Q: What is the target, and how does the starting design sit on it?

A: The target is a bacterial DUF2281 domain-containing protein, possibly just one domain of it: MTPIETEILTSLNELDAMVRSIATADPKPDLLLMFSRLDQLTAQLPPTSDASLMHYMHKKSYEKARLWLQGREAENQRGSCRH

The starting design is a 94-residue minibinder: SLFPALSPERAAELERLKARIADALERHRGASLRRLKRVLSEAFGVPADLPNEEFIRAILREAVRRLGRPPSENDVALIHYQIKSALDMVEPDQ

This is the structural model for those sequences.
Amino acid sequence: MTPIETEILTSLNELDAMVRSIATADPKPDLLLMFSRLDQLTAQLPPTSDASLMHYMHKKSYEKARLWLQGREAENQRGSCRH
Amino acid sequence: SLFPALSPERAAELERLKARIADALERHRGASLRRLKRVLSEAFGVPADLPNEEFIRAILREAVRRLGRPPSENDVALIHYQIKSALDMVEPDQ
């Protein structure tokens, strides 16, 4: 993984943790600051970055981006949990 | 808090609204995009055939109407992201 991709994955893991804990968190996490940070990181992706990652980050499909960066793209391709 | 807060009644109503959204999304994990949007459409009285971003905005507008004022920006961001993420995960890719 490139340094920018590592930073994106770190931020996406933090976002996931924020959302999972938001009902019980005190103080409530600052989701707006996190989304602003992710916008900044998206703008730093080189144009040679993987097409799927670029697509997910620009469309703000952050769970799909997190799965891609974790090597779990197959979960994105199943059209979600249709079991 | 330094910021104006909802009354206790309205704060409780917001928490019930957030719980209702979360419960609907969990009960319908694995549903098709069409079914998930129909469930949310019936819950909030919004048209199910709107494009996804307009659909989420309509849900948020209905939430404001029920509360009598907007939720905090952070709560709006949470509701928007939860619904968007759920719809994205069930949307067919091409």

All structures and binding outcomes here are computed from models of the complex, not measured.

The binder docks through helix 4. Its Glu73, Asn74, Ala77 and Leu78 meet the target around Ile22 and Pro29 to Leu32, and its Tyr81 rests against target Leu15, Val19, Phe35 and Tyr62. Binder Lys84, Asp88, Met89 and Asp93 follow the target from Lys59 to Lys64. This design is the first reference, the running best on which each mutant is built and against which it is judged.

Q: Binder Val90, in helix 4, grazes target Gly79 and Ser80. What does Val90Tyr do?

A: It is predicted to impair binding. The tyrosine finds no lasting contact, so this edge of the interface probably offers no pocket for a ring.

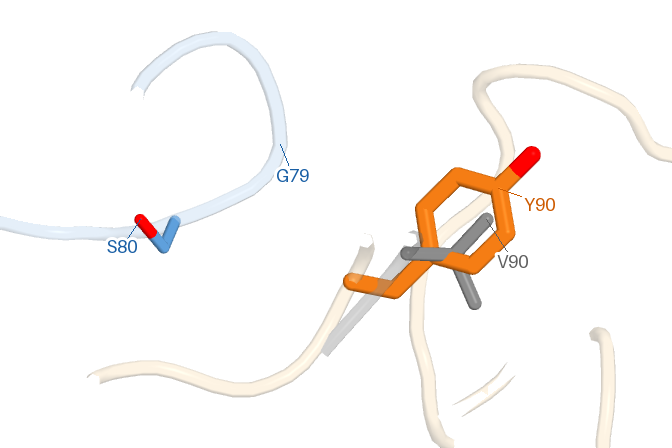
Val90Tyr beside target Gly79 and Ser80, with the old side chain gray, the new one orange and target residues blue. Dashes in these pictures mark polar contacts in a single prediction; some don't hold up in repeat predictions, and the text doesn't count them.

Q: What about Asn74Gln with Val76Met? Asn74 hydrogen-bonds to the backbone of target Pro29 and Leu31, while Val76 has no steady contact.

A: Predicted affinity is higher, and this mutant becomes the reference. Gln74 lies against target Asp30 and Leu32, hydrogen-bonding to Asp30 and the backbone of Leu31 and Leu32. Met76 stays uninvolved. The longer amide's reach is the likely reason, though neither change is tested alone.

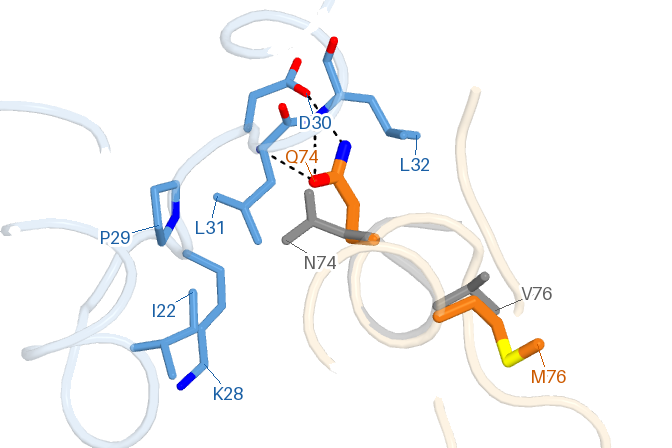
Asn74Gln and Val76Met, with target Ile22 and Lys28 through Leu32.

Q: Binder Glu26, in helix 1, makes no regular contact with the target. How does Glu26Asp fare?

A: The score is about level, and the reference stays. Aspartate keeps the charge and is equally out of contact.

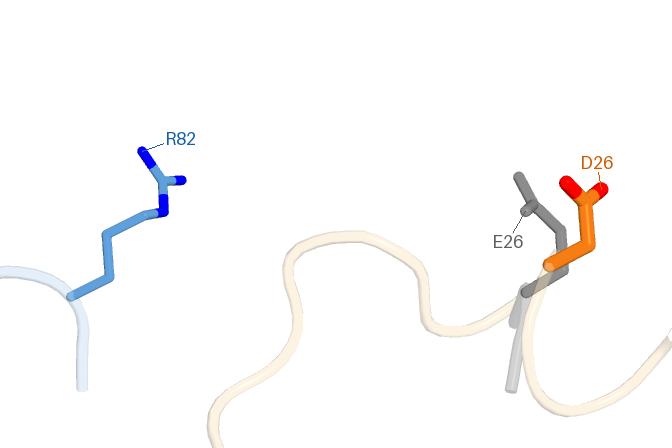
Glu26Asp, with target Arg82.

Q: And Glu62Arg, Gln82His and Lys84Asn together? Glu62 in helix 3 is off the interface, Gln82 brushes target Val19, and Lys84 lies along target Lys60 and hydrogen-bonds to the Lys59 backbone.

A: Predicted affinity is much lower. Arg62 and His82 behave like their predecessors, but Asn84 loses both contacts. The binder shifts, and its Tyr81 leaves target Tyr62. Asparagine may be too short to replace lysine, although the other changes could contribute.

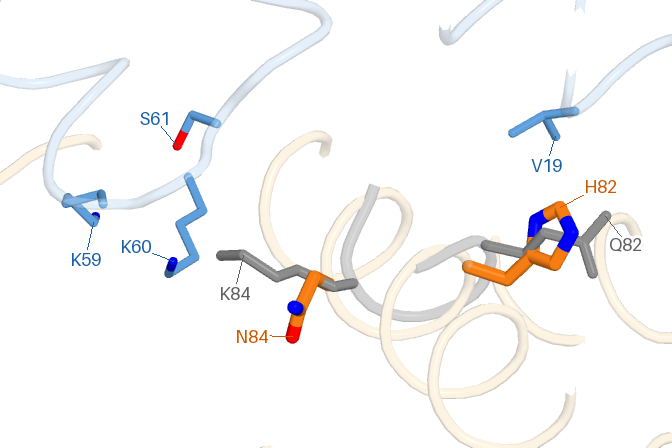
Lys84Asn and Gln82His, with target Val19, Lys59, Lys60 and Ser61.

Q: Binder Ser85 only just reaches target Glu63. What happens with Ser85Gln?

A: This change is predicted to improve binding and is carried forward. Gln85 rests on target Tyr62 and hydrogen-bonds to the backbone of Lys60, Tyr62 and Glu63. Its amide, both donor and acceptor, apparently reaches groups that serine cannot, outweighing some lost contacts at binder Gln74.

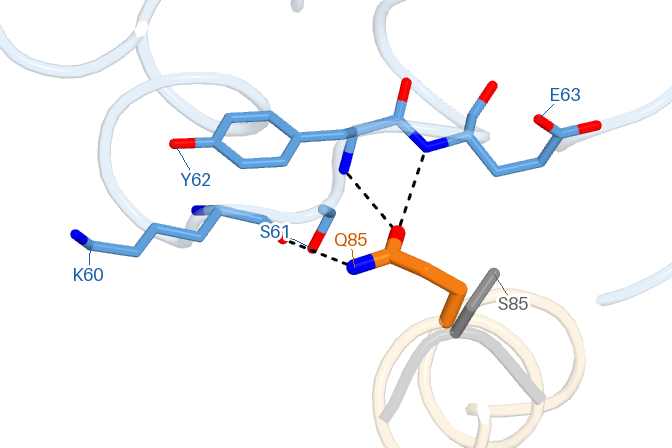
Ser85Gln, with target Lys60 through Glu63.

Q: Binder Glu73 leans on target Leu32. Asp88 touches and hydrogen-bonds to target Ser61, and its backbone bonds to Lys64. What do Glu73Val and Asp88Leu do together?

A: The pair is far inferior by the score. Val73 still touches Leu32. Leu88 keeps the backbone bond and sits against Lys59 and Ser61, but its side chain cannot hydrogen-bond, and binder Lys84 loses its hold on the target. Disrupting this polar cluster is the likelier cause.

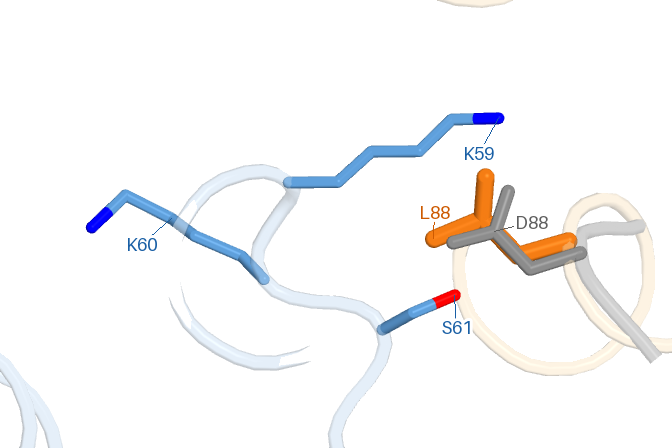
Asp88Leu, with target Lys59, Lys60 and Ser61.

Q: How about Ala77Trp, Gln85Tyr and Met89Leu? Ala77 now touches target Phe35, Gln85 has its backbone bonds, and Met89 lies across target Glu63, Lys64 and Leu67.

A: Predicted binding falls sharply. The binder cannot be placed reliably, so there are no new contacts to read. Two large rings may crowd the interface, but no one change can be blamed.

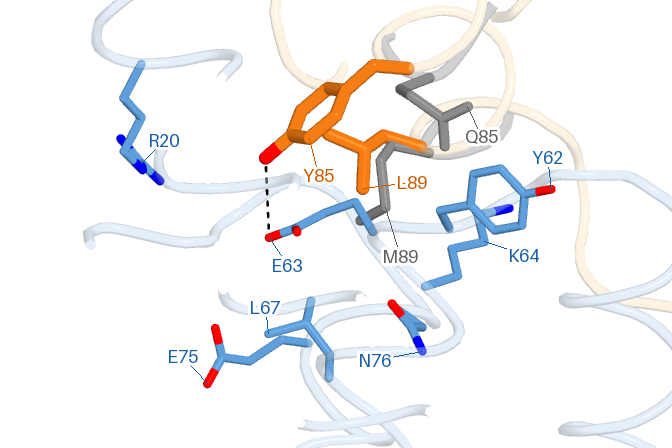
Gln85Tyr and Met89Leu, with target residues including Tyr62, Glu63, Lys64 and Leu67.

Q: Binder Tyr81 sits among target Leu15, Val19, Phe35 and Tyr62. What is the outcome of Tyr81Ile?

A: It is predicted to impair binding severely, leaving no trustworthy docking arrangement. Isoleucine is hydrophobic, but smaller and branched, and probably cannot span this patch as a flat ring does.

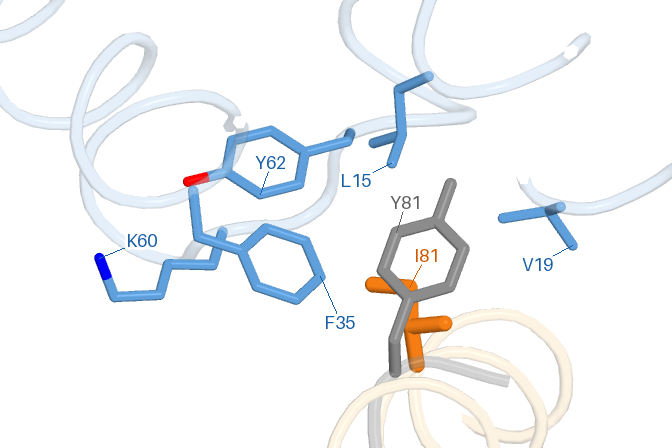
Tyr81Ile, with target Leu15, Val19, Phe35 and Tyr62.

Q: Binder Gln82 now rests on target Val19, and Met89 on Glu63, Lys64 and Leu67. What of Gln82Tyr with Met89Tyr?

A: This mutant is greatly inferior by the score, and its placement is uncertain. Rigid rings may fit poorly where flexible chains lay, though the two effects cannot be separated.

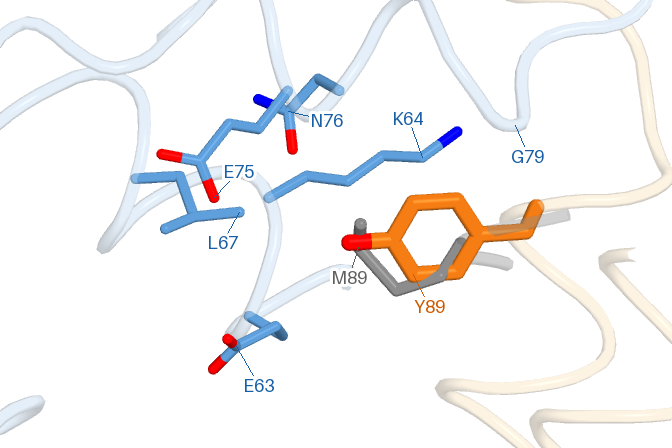
Met89Tyr, with target residues including Glu63, Lys64 and Leu67.

Q: Next, Glu73Asp, Gln82Arg and Asp93Gln? Glu73 touches target Leu32 and Gln82 touches Val19. Asp93, in a loop, forms a salt bridge with target Lys64 and a hydrogen bond with Gln77.

A: Predicted affinity is higher, so all three enter the reference. Arg82 keeps the Val19 contact and adds a hydrogen bond to its backbone, while binder Gln74 regains bonds to target Asp30 and Leu32. These gains may explain the result, since Asp73 only skims Leu32 and Gln93 gives up both interactions. The credit cannot be assigned to one change.

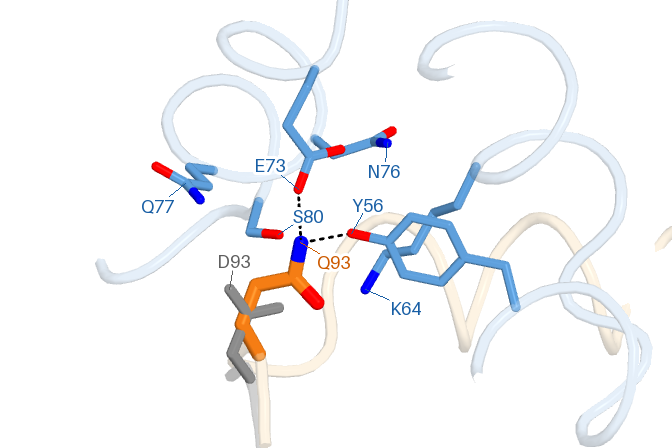
Asp93Gln, with target residues including Lys64 and Gln77.

Q: Binder Tyr81 still covers target Leu15, Val19, Phe35 and Tyr62. What does Tyr81Phe do?

A: Predicted binding is essentially unchanged, and tyrosine stays. Phenylalanine touches the same residues. Taken with the isoleucine result, this suggests that the ring matters and the hydroxyl is dispensable.

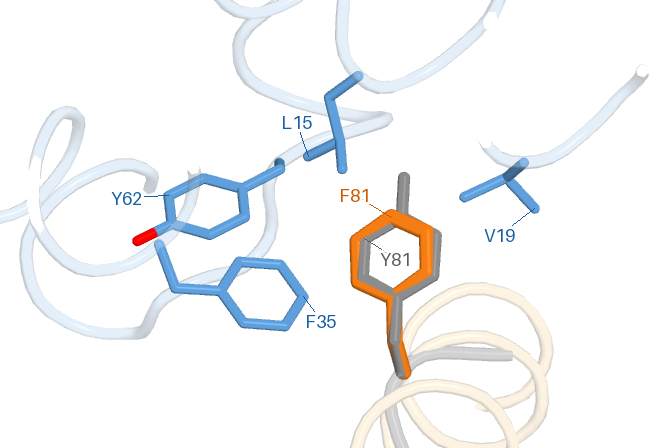
Tyr81Phe, with target Leu15, Val19, Phe35 and Tyr62.

Q: And Lys84Tyr, where the binder's lysine meets target Lys60 and the Lys59 backbone?

A: Predicted affinity drops steeply. Tyr84 preserves both contacts, so they do not explain it. The cost may lie elsewhere: binder Arg82 loses its bond to target Val19, binder Gln85 leaves target Tyr62, and binder Arg69 nears the like-charged target Lys28.

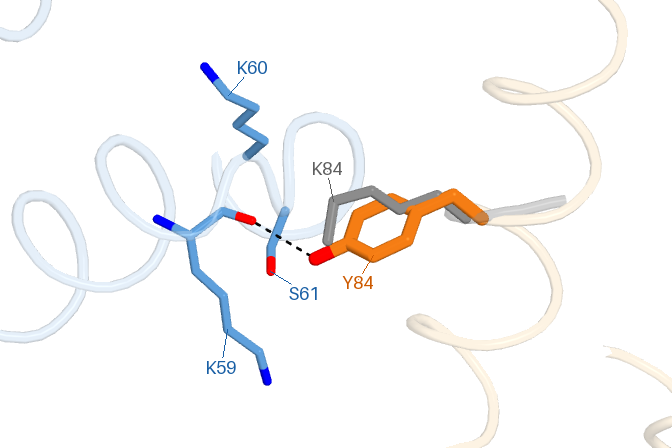
Lys84Tyr, with target Lys59, Lys60 and Ser61.

Q: What about Asn52Asp, Gln85Arg and Pro92Asp? Of the old residues, only Gln85 engages the target, at Lys60, Tyr62 and Glu63.

A: Together they are predicted to impair binding greatly. Arg85 forms a salt bridge with Glu63, but loses the backbone bonds and approaches the positive target Arg20. The binder shifts, and its Arg82 leaves target Val19. Asp52 makes no contact and Asp92 brushes target Gly79, making position 85 the main suspect.

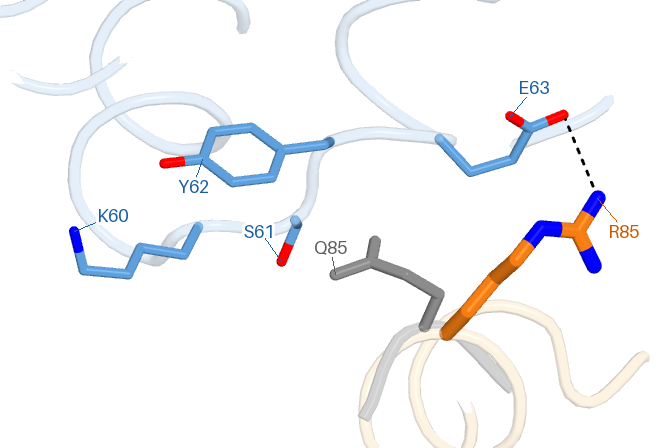
Gln85Arg, with target Lys60 through Glu63.

Q: Binder Gln93 has no persistent partner. How does Gln93Phe compare?

A: It is neither superior nor inferior by the score, and is not kept. The ring finds no partner either.

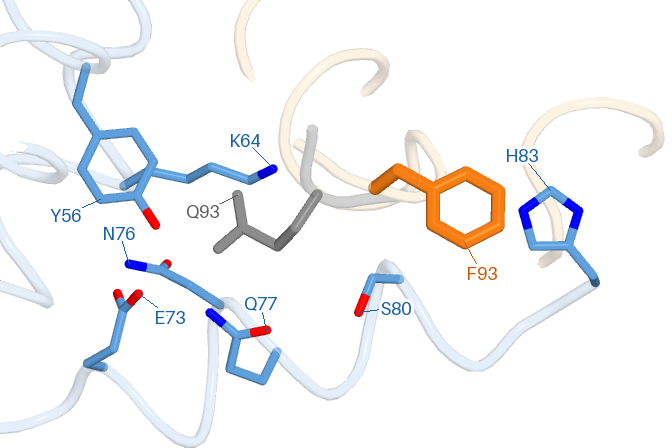
Gln93Phe, with target residues including Tyr56, Lys64 and Gln77.

Q: Binder Arg57, in helix 3, lies away from the target. What about Arg57Asp?

A: Predicted affinity hardly moves, so the reference stands. Aspartate is also out of reach, which probably explains why the charge reversal is tolerated.

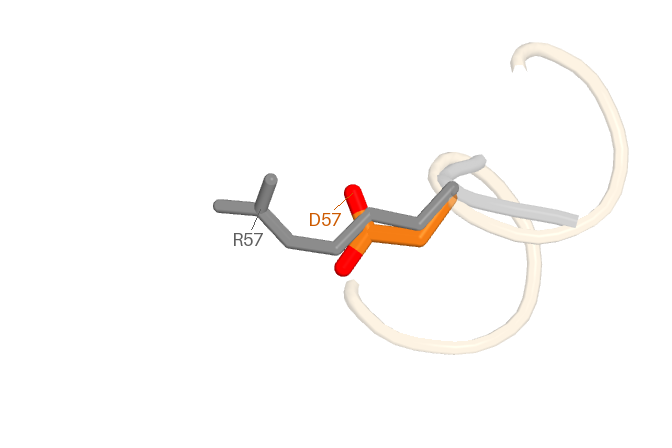
Arg57Asp, with no target residue close enough to draw.

Q: And Asp73Asn, Val90Met and Pro92Lys? Asp73 skims target Leu32, and the other two have no stable contact.

A: The mutant is inferior by the score and is dropped. Asn73 still skims Leu32, Met90 settles on target Ser80, and Lys92 grazes target Arg78 and Gly79. Binder Gln74 swaps its bonds to target Asp30 and Leu32 for one to Pro29. The added edge contacts may not offset that rearrangement.

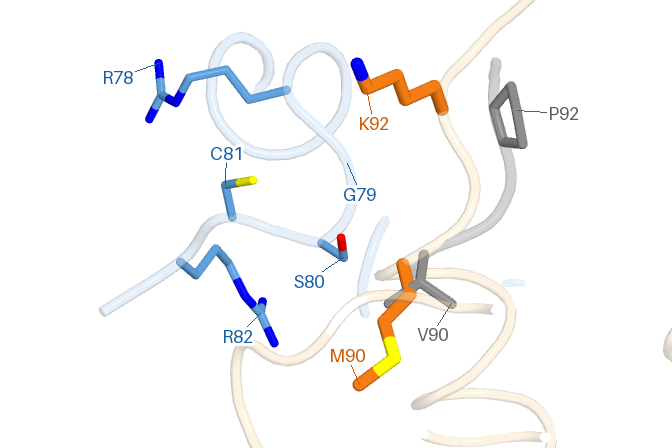
Val90Met and Pro92Lys, with target Arg78 through Arg82.

Q: Which design is best overall?

A: The one carrying Glu73Asp, Asn74Gln, Val76Met, Gln82Arg, Ser85Gln and Asp93Gln. It is far superior to the start by the score, and its interface is modelled with confidence: SLFPALSPERAAELERLKARIADALERHRGASLRRLKRVLSEAFGVPADLPNEEFIRAILREAVRRLGRPPSDQDMALIHYRIKQALDMVEPQQ

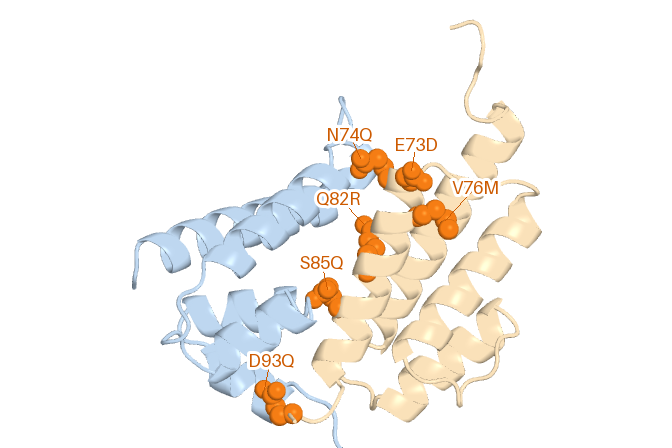
The final complex, with the target pale blue, the binder pale orange and side chains differing from the start as orange spheres.

Q: What does this target want from a binder?

A: The predictions favor a helix with a hydrophobic center and well-placed polar groups. Binder position 81 needs an aromatic ring, tyrosine or phenylalanine, against target Leu15, Val19, Phe35 and Tyr62, with Ala77 and Leu78 packing nearby. Glutamine at 85 suits the target backbone from Lys60 to Glu63, and lysine is preferred at 84. With less certainty, since they change only in combinations, the models favor Gln74 for target Asp30 to Leu32, Arg82 for Val19, Asp88 for Ser61 and Met89 for Glu63, Lys64 and Leu67.

They argue against isoleucine at 81 and tyrosine at 84 or 90, and more tentatively against large rings at 77, 82, 85 or 89 and trading the bonds of Gln85 for a salt bridge. The single changes at 26, 57 and 93 make little predicted difference.